The target was a YaeQ family protein from Gammaproteobacteria.

Target sequence: MAEKATIYKANIQLADMDRQVYGDYSLTIALHPSETHERMLVRILAFCYCAAENLVFTRGLSSVDEPDLWRKHDDGRILEWIEVGQPSVERLKKASSQAESVKVFAYGRGLDIWWKNNISAIASLPKVQVQCFGTGELQAACAGVEKTMNLSVSITENMVYLSTAEGNTYTLGLREMRDL

Starting binder sequence: MSEELERMSPEELRAALRHARGPEAYAIGKALDRRLGRPRRFPKIHVYALPGMSEEEFFRFVARQ

Computed backbone of the complex, before any changes:
């Protein structure tokens, strides 16, 4: 029996004080049948952290040949390739060969083991930057996930402040894995 | 909010932004951009989960999956 993706909508007011990006985004996002709310939230936060002209969500889990998000130059060159989760080294090597920059927003169970097992190979890929969210903060923020979200996202000093229309607030730290 | 923000100097806006979060930070940041003459930074973005697919095609795809 084929499982169906579900549609989520997120209206975001972004205030990224580290990059001085202040924007209003209307996102329509498919939650893949195998995807958790936690993973979808990380995709949304990655969008906010990387927000720039031409940044789009891709087929993600529906296509082995596409990242979770990418940003392309008008001539088709891939400027940023964005992965969410714990991608394999083989996948990161492919991304490095195709894009000018690769970013990983890592999270989830086994993150320390994944990093330990892959740190040497990733170090040989200079285009790859790995950042992570903490499990407890991310799980707490999932309480704000619903079919239609109206979110205010503030970013300063690598802290992400997420507020819902109901007034609930969540704070998430985004940390460089190399600095751990 | 926008009337008060229009009266504030850039220095006042920067000070207010240090402690602002959420909708307030967004509003202050946009006011500061206007005062500093920075390029507009608020494109209306319709972000499709599957590039190259219209919104209608996307919904049909999701409904089929």
């Amino acid at each position: 029996m084929a499982e169906k993706a579900t549609i989520y909508k997120a209206n975001i007011q972004l205030a990224d004080m580290d990059r001085q990006v202040y924007g209003d985004y209307s996102l329509t996002i498919a939650l893949h049948p195998s995807e958790t709310h936690e993973r979808m939230l990380v995709r949304i936060l990655a969008f906010c952290y990387c927000a720039a002209e031409n940044l789009v969500f891709t087929r993600g889990l529906s296509s082995v040949d596409e990242p979770d998000l990418w940003r392309k130059h008008d001539d088709g060159r891939i400027l940023e390739w964005i992965e969410v989760g714990q991608p394999s080294v083989e996948r990161l090597k492919k991304a490095s060969s195709q894009a000018e920059s690769v970013k990983v927003f890592a999270y989830g169970r086994g993150l320390d083991i994944w990093w330990k097992n892959n740190i040497s190979a990733i170090a040989s890929l200079p285009k790859v930057q790995v950042q992570c969210f903490g499990t407890g903060e991310l799980q707490a923020a999932c309480a704000g996930v619903e079919k239609t979200m109206n979110l205010s996202v503030s970013i300063t000093e690598n802290m992400v402040y997420l507020s819902t229309a109901e007034g609930n607030t969540y704070t998430l730290g985004l940390r460089e894995m190399r600095d751990l | 909010m926008s009337e008060e923000l229009e009266r504030m100097s850039p220095e006042e806006l920067r000070a207010a932004l240090r402690h602002a979060r959420g909708p307030e930070a967004y509003a202050i940041g946009k006011a500061l951009d206007r005062r500093l003459g920075r390029p507009r930074r608020f494109p209306k973005i319709h972000v499709y989960a599957l590039p190259g697919m219209s919104e209608e095609e996307f919904f049909r795809f999701v409904a089929r999956q």

All structures and binding effects described here were computed predictions, and none was measured in an experiment.

The first mutant combined F42E and F58D. Predicted binding to the target was essentially unaffected. The mutations put acidic side chains in place of Phe42 in the binder's strand and Phe58 in its fourth helix. Neither the starting binder nor the mutant could be placed reliably on the target, so the tie said little about the value of either ring. The starting binder remained the parent sequence.

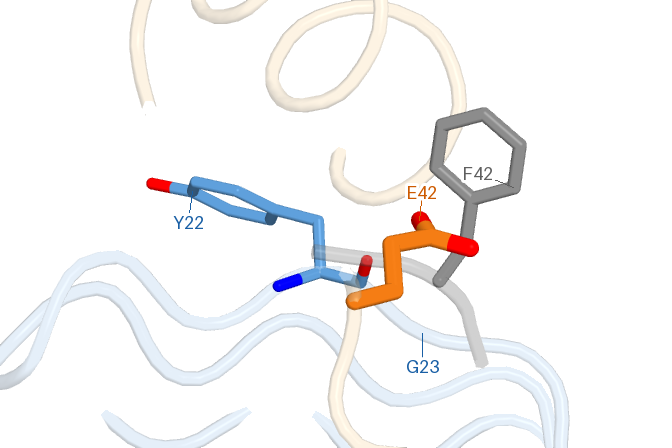
F42E is shown with target Tyr22 and Gly23, with the old side chain in gray, the new one in orange and the target's residues in blue. In every panel, a dashed line is a polar contact in that particular model; a bond that most other predictions lack is treated as absent in the text.

The mutant carrying V47I and P51M was predicted to bind about as well as the parent sequence. It had a slightly larger branched side chain in the strand and a flexible methionine in place of a loop proline. The added hydrophobic surface did not produce a defined binding mode, and neither mutation was kept.

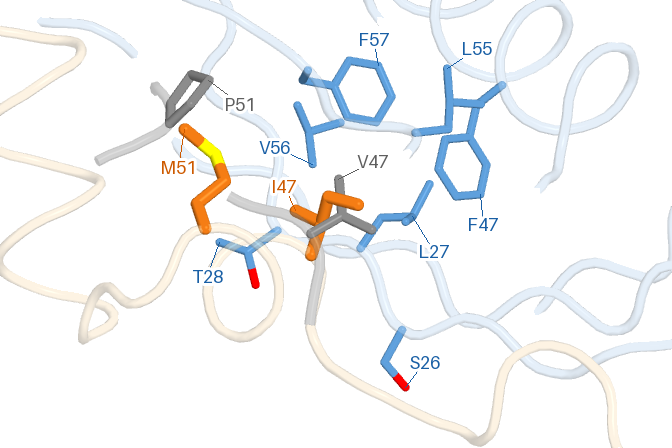
V47I and P51M are shown with target Ser26, Leu27, Thr28, Phe47, Leu55, Val56 and Phe57.

If I had to sum up the prediction for R21E with L50M in a word, it would be worse. One mutation reversed a charge in a binder loop, and the other exchanged hydrophobic side chains in the loop after the strand. With no dependable pose before or after, contacts could not explain the decline. Both were dropped.

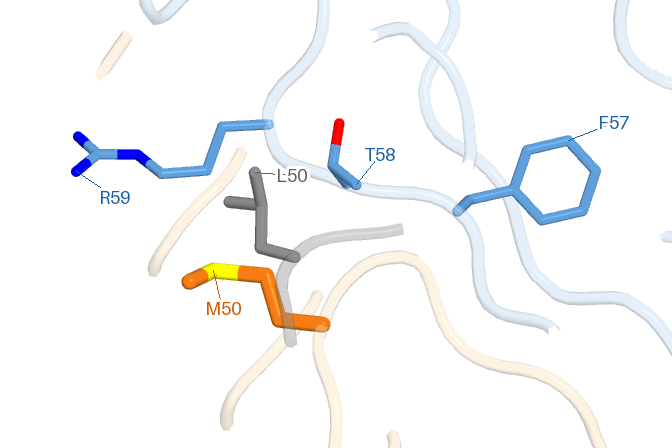
L50M is shown with target Phe57, Thr58 and Arg59.

Seemingly, the V47A mutant's computed affinity was about the same as that of the parent sequence. Trimming this strand side chain to a methyl group left the binder's position on the target unresolved, and the parent sequence kept its valine.

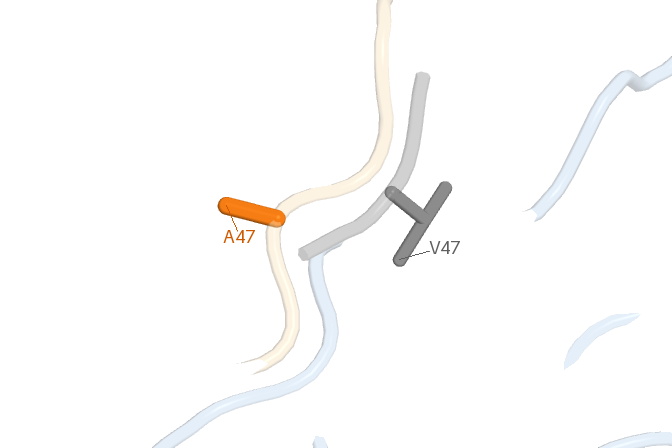
V47A is shown with the parent laid onto the mutant's pose and no target residue near enough to draw.

Next, R38A and Q65G were examined together. Modelled binding was diminished by them. They removed a positive charge from a binder loop and the side chain from its last residue. The complex was still too uncertain to tie the loss to any contact, and neither mutation was retained.

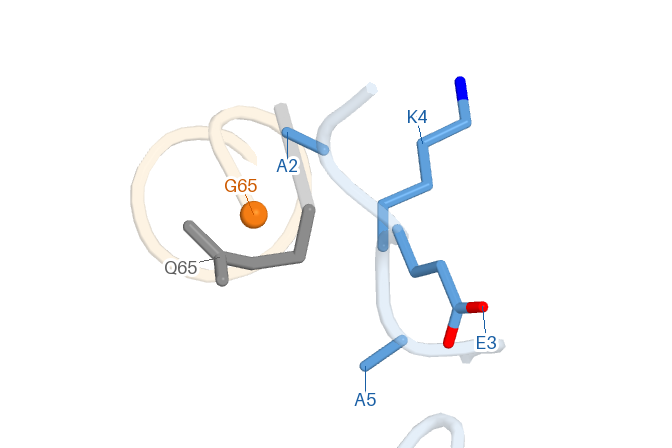
Q65G is shown with target Ala2, Glu3, Lys4 and Ala5.

The F61L mutant was predicted to bind the target better. The binder had lacked a trustworthy pose with phenylalanine at this site in the fourth helix, but now settled with its Leu61 against target Ala5 and Ile7. Leucine may have fitted this small aliphatic patch more easily than a broad, rigid ring, or it may have improved how the helix sat within the binder. As the only mutation, F61L earned the credit, and it entered the parent sequence.

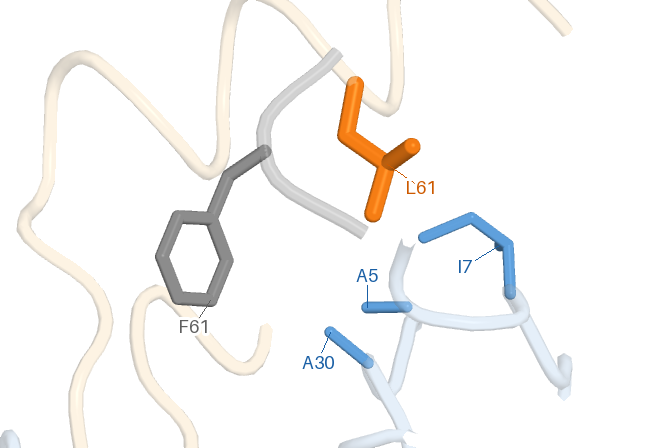
F61L is shown with target Ala5, Ile7 and Ala30, with the parent laid onto the mutant's pose.

In a word, the prediction for D33F was worse. Asp33, in the binder's third helix, had only grazed target Gln20 and Tyr22, yet with phenylalanine there the pose became uncertain. Such faint contacts did not account for the loss, though the helix may have needed a polar residue at that spot. Asp33 stayed.

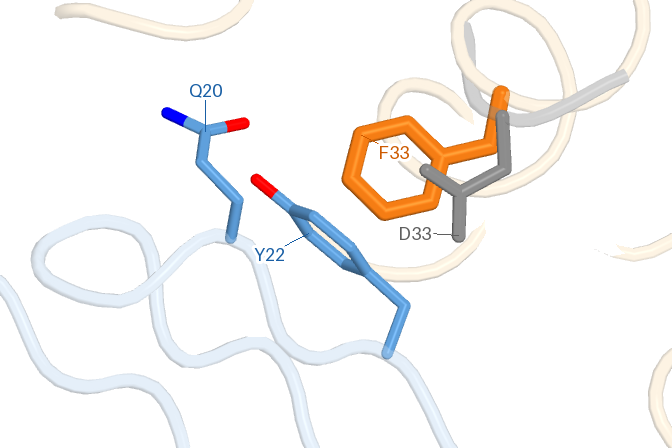
D33F is shown with target Gln20 and Tyr22.

With Y26E and P51L, the modelled affinity appeared far lower than that of the parent sequence. Tyr26, in the binder's third helix, had rested on target Gln13 and Gly23 and hydrogen-bonded to target Asp24. Binder Pro51 had merely brushed target His32, Glu35, Arg59 and Ser62. The mutant had no reliable binding mode. Losing the ring and bringing a negative charge near target Asp24 was a plausible cause, but the loop mutation could have contributed, and both were discarded.

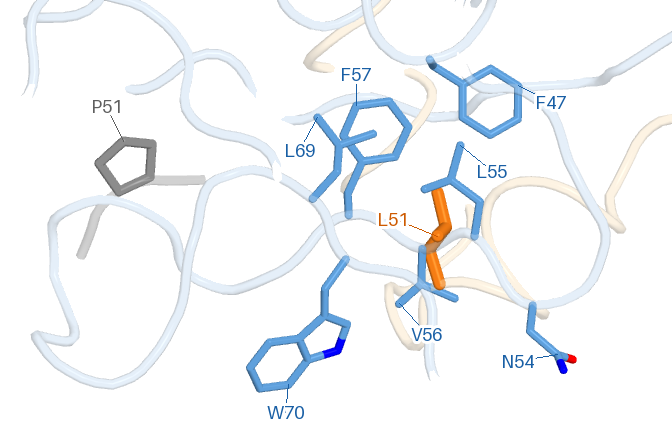
P51L is shown with target Phe47, Asn54, Leu55, Val56, Phe57, Leu69 and Trp70, with the mutant laid onto the parent's pose.

Here P23I and R40H were examined. Predicted binding was weakened by the pair. Pro23, early in the binder's third helix, had lain against target Ser152, while binder Arg40, in a loop, had made only glancing contact with target Tyr22. The mutant could no longer be positioned with confidence. Proline often suits the first turn of a helix, so isoleucine may have disturbed the local shape, but its effect could not be separated from that of R40H. The parent sequence was unchanged.

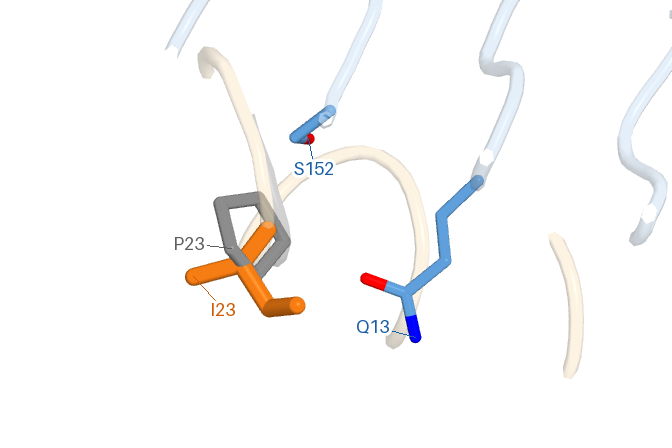
P23I is shown with target Gln13 and Ser152.

The mutant combining P43R, I45V, V47A and L50S was predicted to bind far better. In the binder's strand, Pro43 had scarcely reached target Tyr25. The new arginine formed backbone hydrogen bonds with target Asp24 and Ser26, packed against Tyr25 and Glu53, and hydrogen-bonded to the backbone of Ala52 and Leu55. Proline has no amide hydrogen to donate, so replacing it probably let the binder's strand pair with the target's over a longer stretch.

Binder Val45 kept the backbone pairing that Ile45 had made with target Ser26, extended it to Thr28, and settled against the target's hydrophobic Leu27, Phe47 and Phe57. Binder Ala47 kept the valine's contacts with target Thr28 and Phe57, adding backbone pairing with Ala30 and packing against Ile29. Smaller side chains may have let the strands draw closer. In the following loop, Leu50 had leaned on target Ala30 and His32, whereas Ser50 hydrogen-bonded to target Arg39 and Asp68.

Elsewhere, binder Arg41 paired its backbone with target Asp24, binder Phe42 packed against that same residue, and the backbone of binder Tyr48 hydrogen-bonded to the target's Arg43. No single mutation could be credited, and V47A alone had been neutral in the starting binder. All four were carried into the parent sequence.

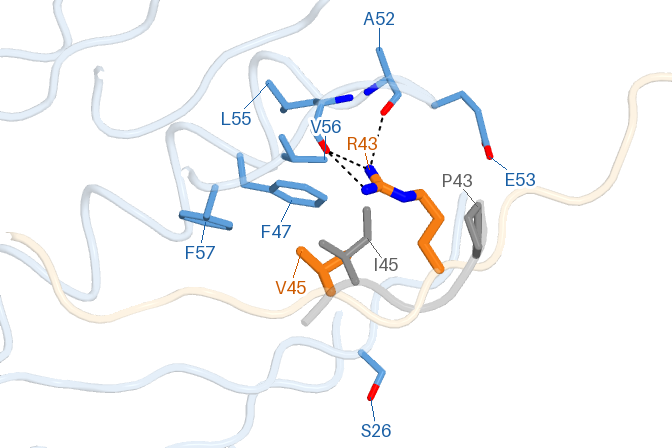
P43R and I45V are shown with target Ser26, Phe47, Ala52, Glu53, Leu55, Val56 and Phe57.

My one-word summary of the prediction for Y48E with L61I would be worse. Binder Tyr48, just past the strand, had packed against target Thr58 and Arg59 and made hydrogen bonds to target Arg43 and Arg59. Glu48 lay against target Phe57, Thr58 and Arg59 without those bonds. The pose shifted, and binder Ile61 met target Ser62 instead of Ala5 and Ile7. Binder His46 and Val62 gained packing against target Thr28 and Leu61, respectively, but binder Ala47 lost its backbone pairing with target Ala30, and binder Ala49 and Met53 came away from target His32 and Ala30. Either mutation might have driven the shift, and neither was kept.

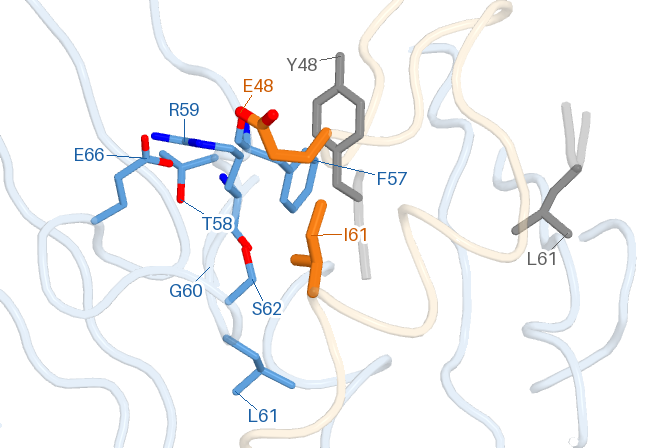
Y48E and L61I are shown with target Phe57, Thr58, Arg59, Gly60, Leu61, Ser62 and Glu66.

Seemingly, the mutant with H46K and P51K had a higher predicted affinity than the parent sequence. In the binder's strand, Lys46 only skimmed target Thr28 and Phe57, as the histidine had. More changed in the loop, where Pro51 had hardly touched target Ser63. Lys51 packed against target His32, a contact that binder Ala49 gave up, and binder Ser50 gained a hydrogen bond to target Glu35. A longer side chain on a less constrained backbone may have improved the loop's fit, though neither mutation was tested alone. Both joined the parent sequence.

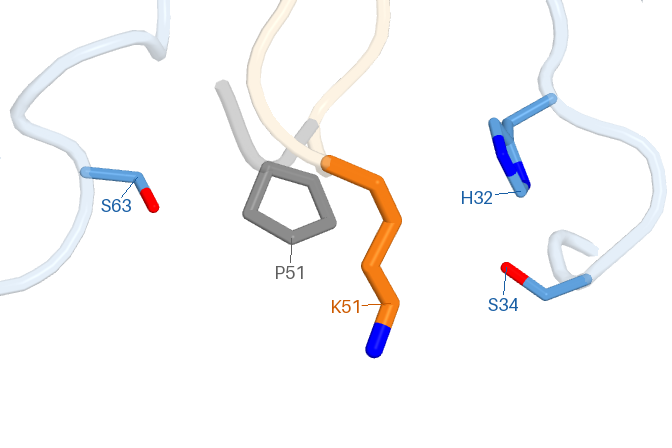
P51K is shown with target His32, Ser34 and Ser63.

D33F was then examined in this updated parent sequence. Computed binding was greatly diminished by it. Binder Asp33 had made just a marginal contact with target Tyr22, and phenylalanine again left the binder without a dependable pose. The contacts offered no explanation, but a loss in both backgrounds suggested that the aspartate supported the binder's own structure, or that a bulky ring was poorly accommodated. The mutation was rejected.

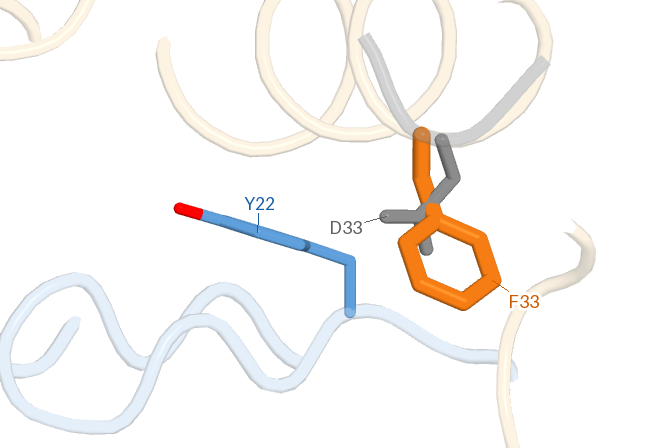
D33F is shown with target Tyr22.

The mutant carrying K46S and M53A was predicted to bind far worse. Binder Ser46 stayed in the same light contact with target Thr28 and Phe57 as the lysine. Met53, in the binder's loop, had packed against target Ala30 and paired its backbone with target Arg59, whereas Ala53 held no persistent contact. Binder Ala49 and Phe58 also lost their packing against target Ala30 and Thr28, respectively, and binder Ser50 lost its bond to target Glu35. This suggested that the methionine had braced the loop and neighboring helix, although K46S could not be cleared. Neither was adopted.

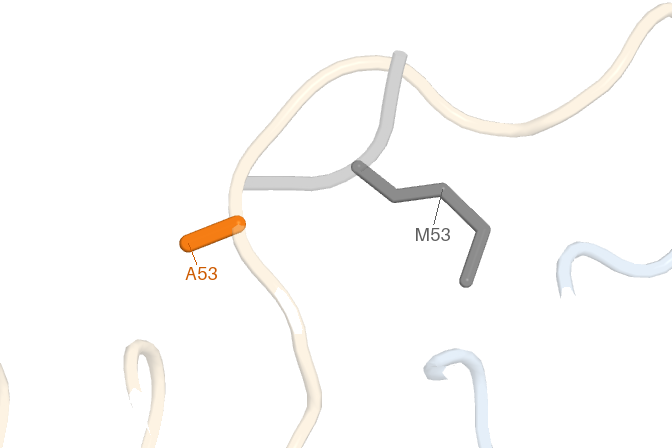
M53A is shown with the parent laid onto the mutant's pose and no target residue close enough to include.

Put in a word, the modelled outcome of V45M was worse. Binder Val45 had paired with the backbone of target Ser26 and Thr28 and nestled against Leu27, Phe47 and Phe57. Met45 paired with target Asp24 and Ser26 and packed against Tyr25 and Phe47. Binder Ala49 gained backbone pairing with target Ala30, but binder Tyr48 lost its packing against target Thr58, Ser50 its bond to target Arg39, and Met53 its backbone bond to target Arg59. The longer, unbranched side chain probably displaced the strand enough to loosen the loop beyond it. Val45 was retained.

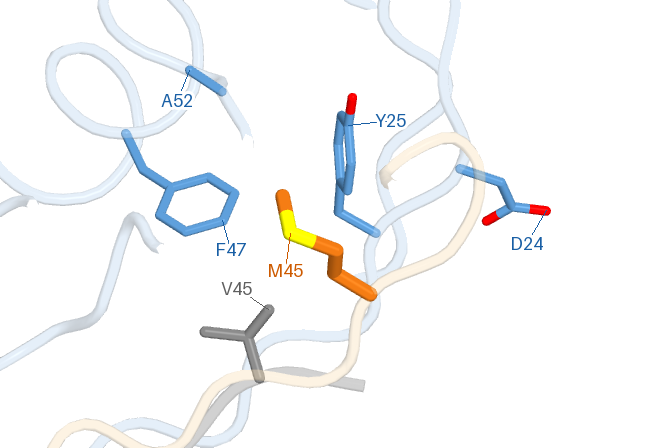
V45M is shown with target Asp24, Tyr25, Phe47 and Ala52, with the parent laid onto the mutant's pose.

The best design overall carried P43R, I45V, H46K, V47A, L50S, P51K and F61L. It was predicted to bind far better than the starting binder, through a confidently modelled interface.

Final binder sequence: MSEELERMSPEELRAALRHARGPEAYAIGKALDRRLGRPRRFRKVKAYASKGMSEEEFFRLVARQ

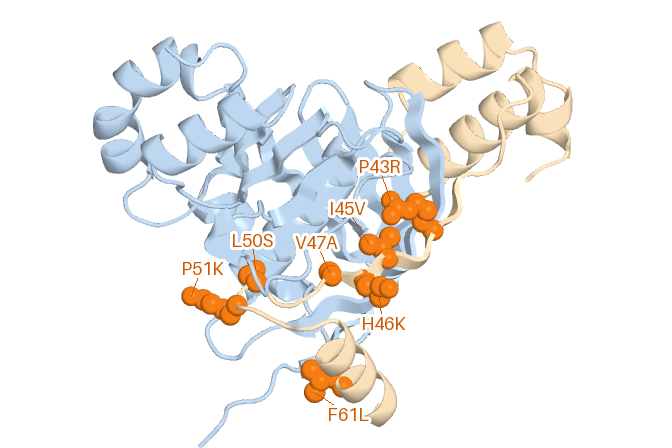
The whole final complex is shown with the target in pale blue, the binder in pale orange and the side chains that differ from the start as orange spheres.

Above all, the predictions favored a binder strand, at positions 41 to 47, whose backbone paired with target Asp24, Ser26, Thr28 and Ala30. The best combination had arginine at binder position 43 to reach the target backbone around Ala52, with compact valine at 45 and alanine at 47 against the hydrophobic surface of target Leu27, Ile29, Phe47 and Phe57. The favored loop placed an aromatic Tyr48 on target Thr58 and Arg59, a small polar Ser50 by target Glu35 and Arg39, Lys51 on target His32, and a long hydrophobic Met53 on target Ala30. On the flanks, binder Leu61 covered target Ala5 and Ile7, while binder Pro23 met target Ser152 and binder Tyr26 and Lys30 engaged target Asp24 through a hydrogen bond and a salt bridge.

Single mutations argued against phenylalanine at binder positions 33 and 61 and methionine at 45. Less certainly, because the mutations came in groups, the predictions also disfavored proline at 43 or 51, glutamate in place of Tyr26 or Tyr48, and shortening Met53 to alanine.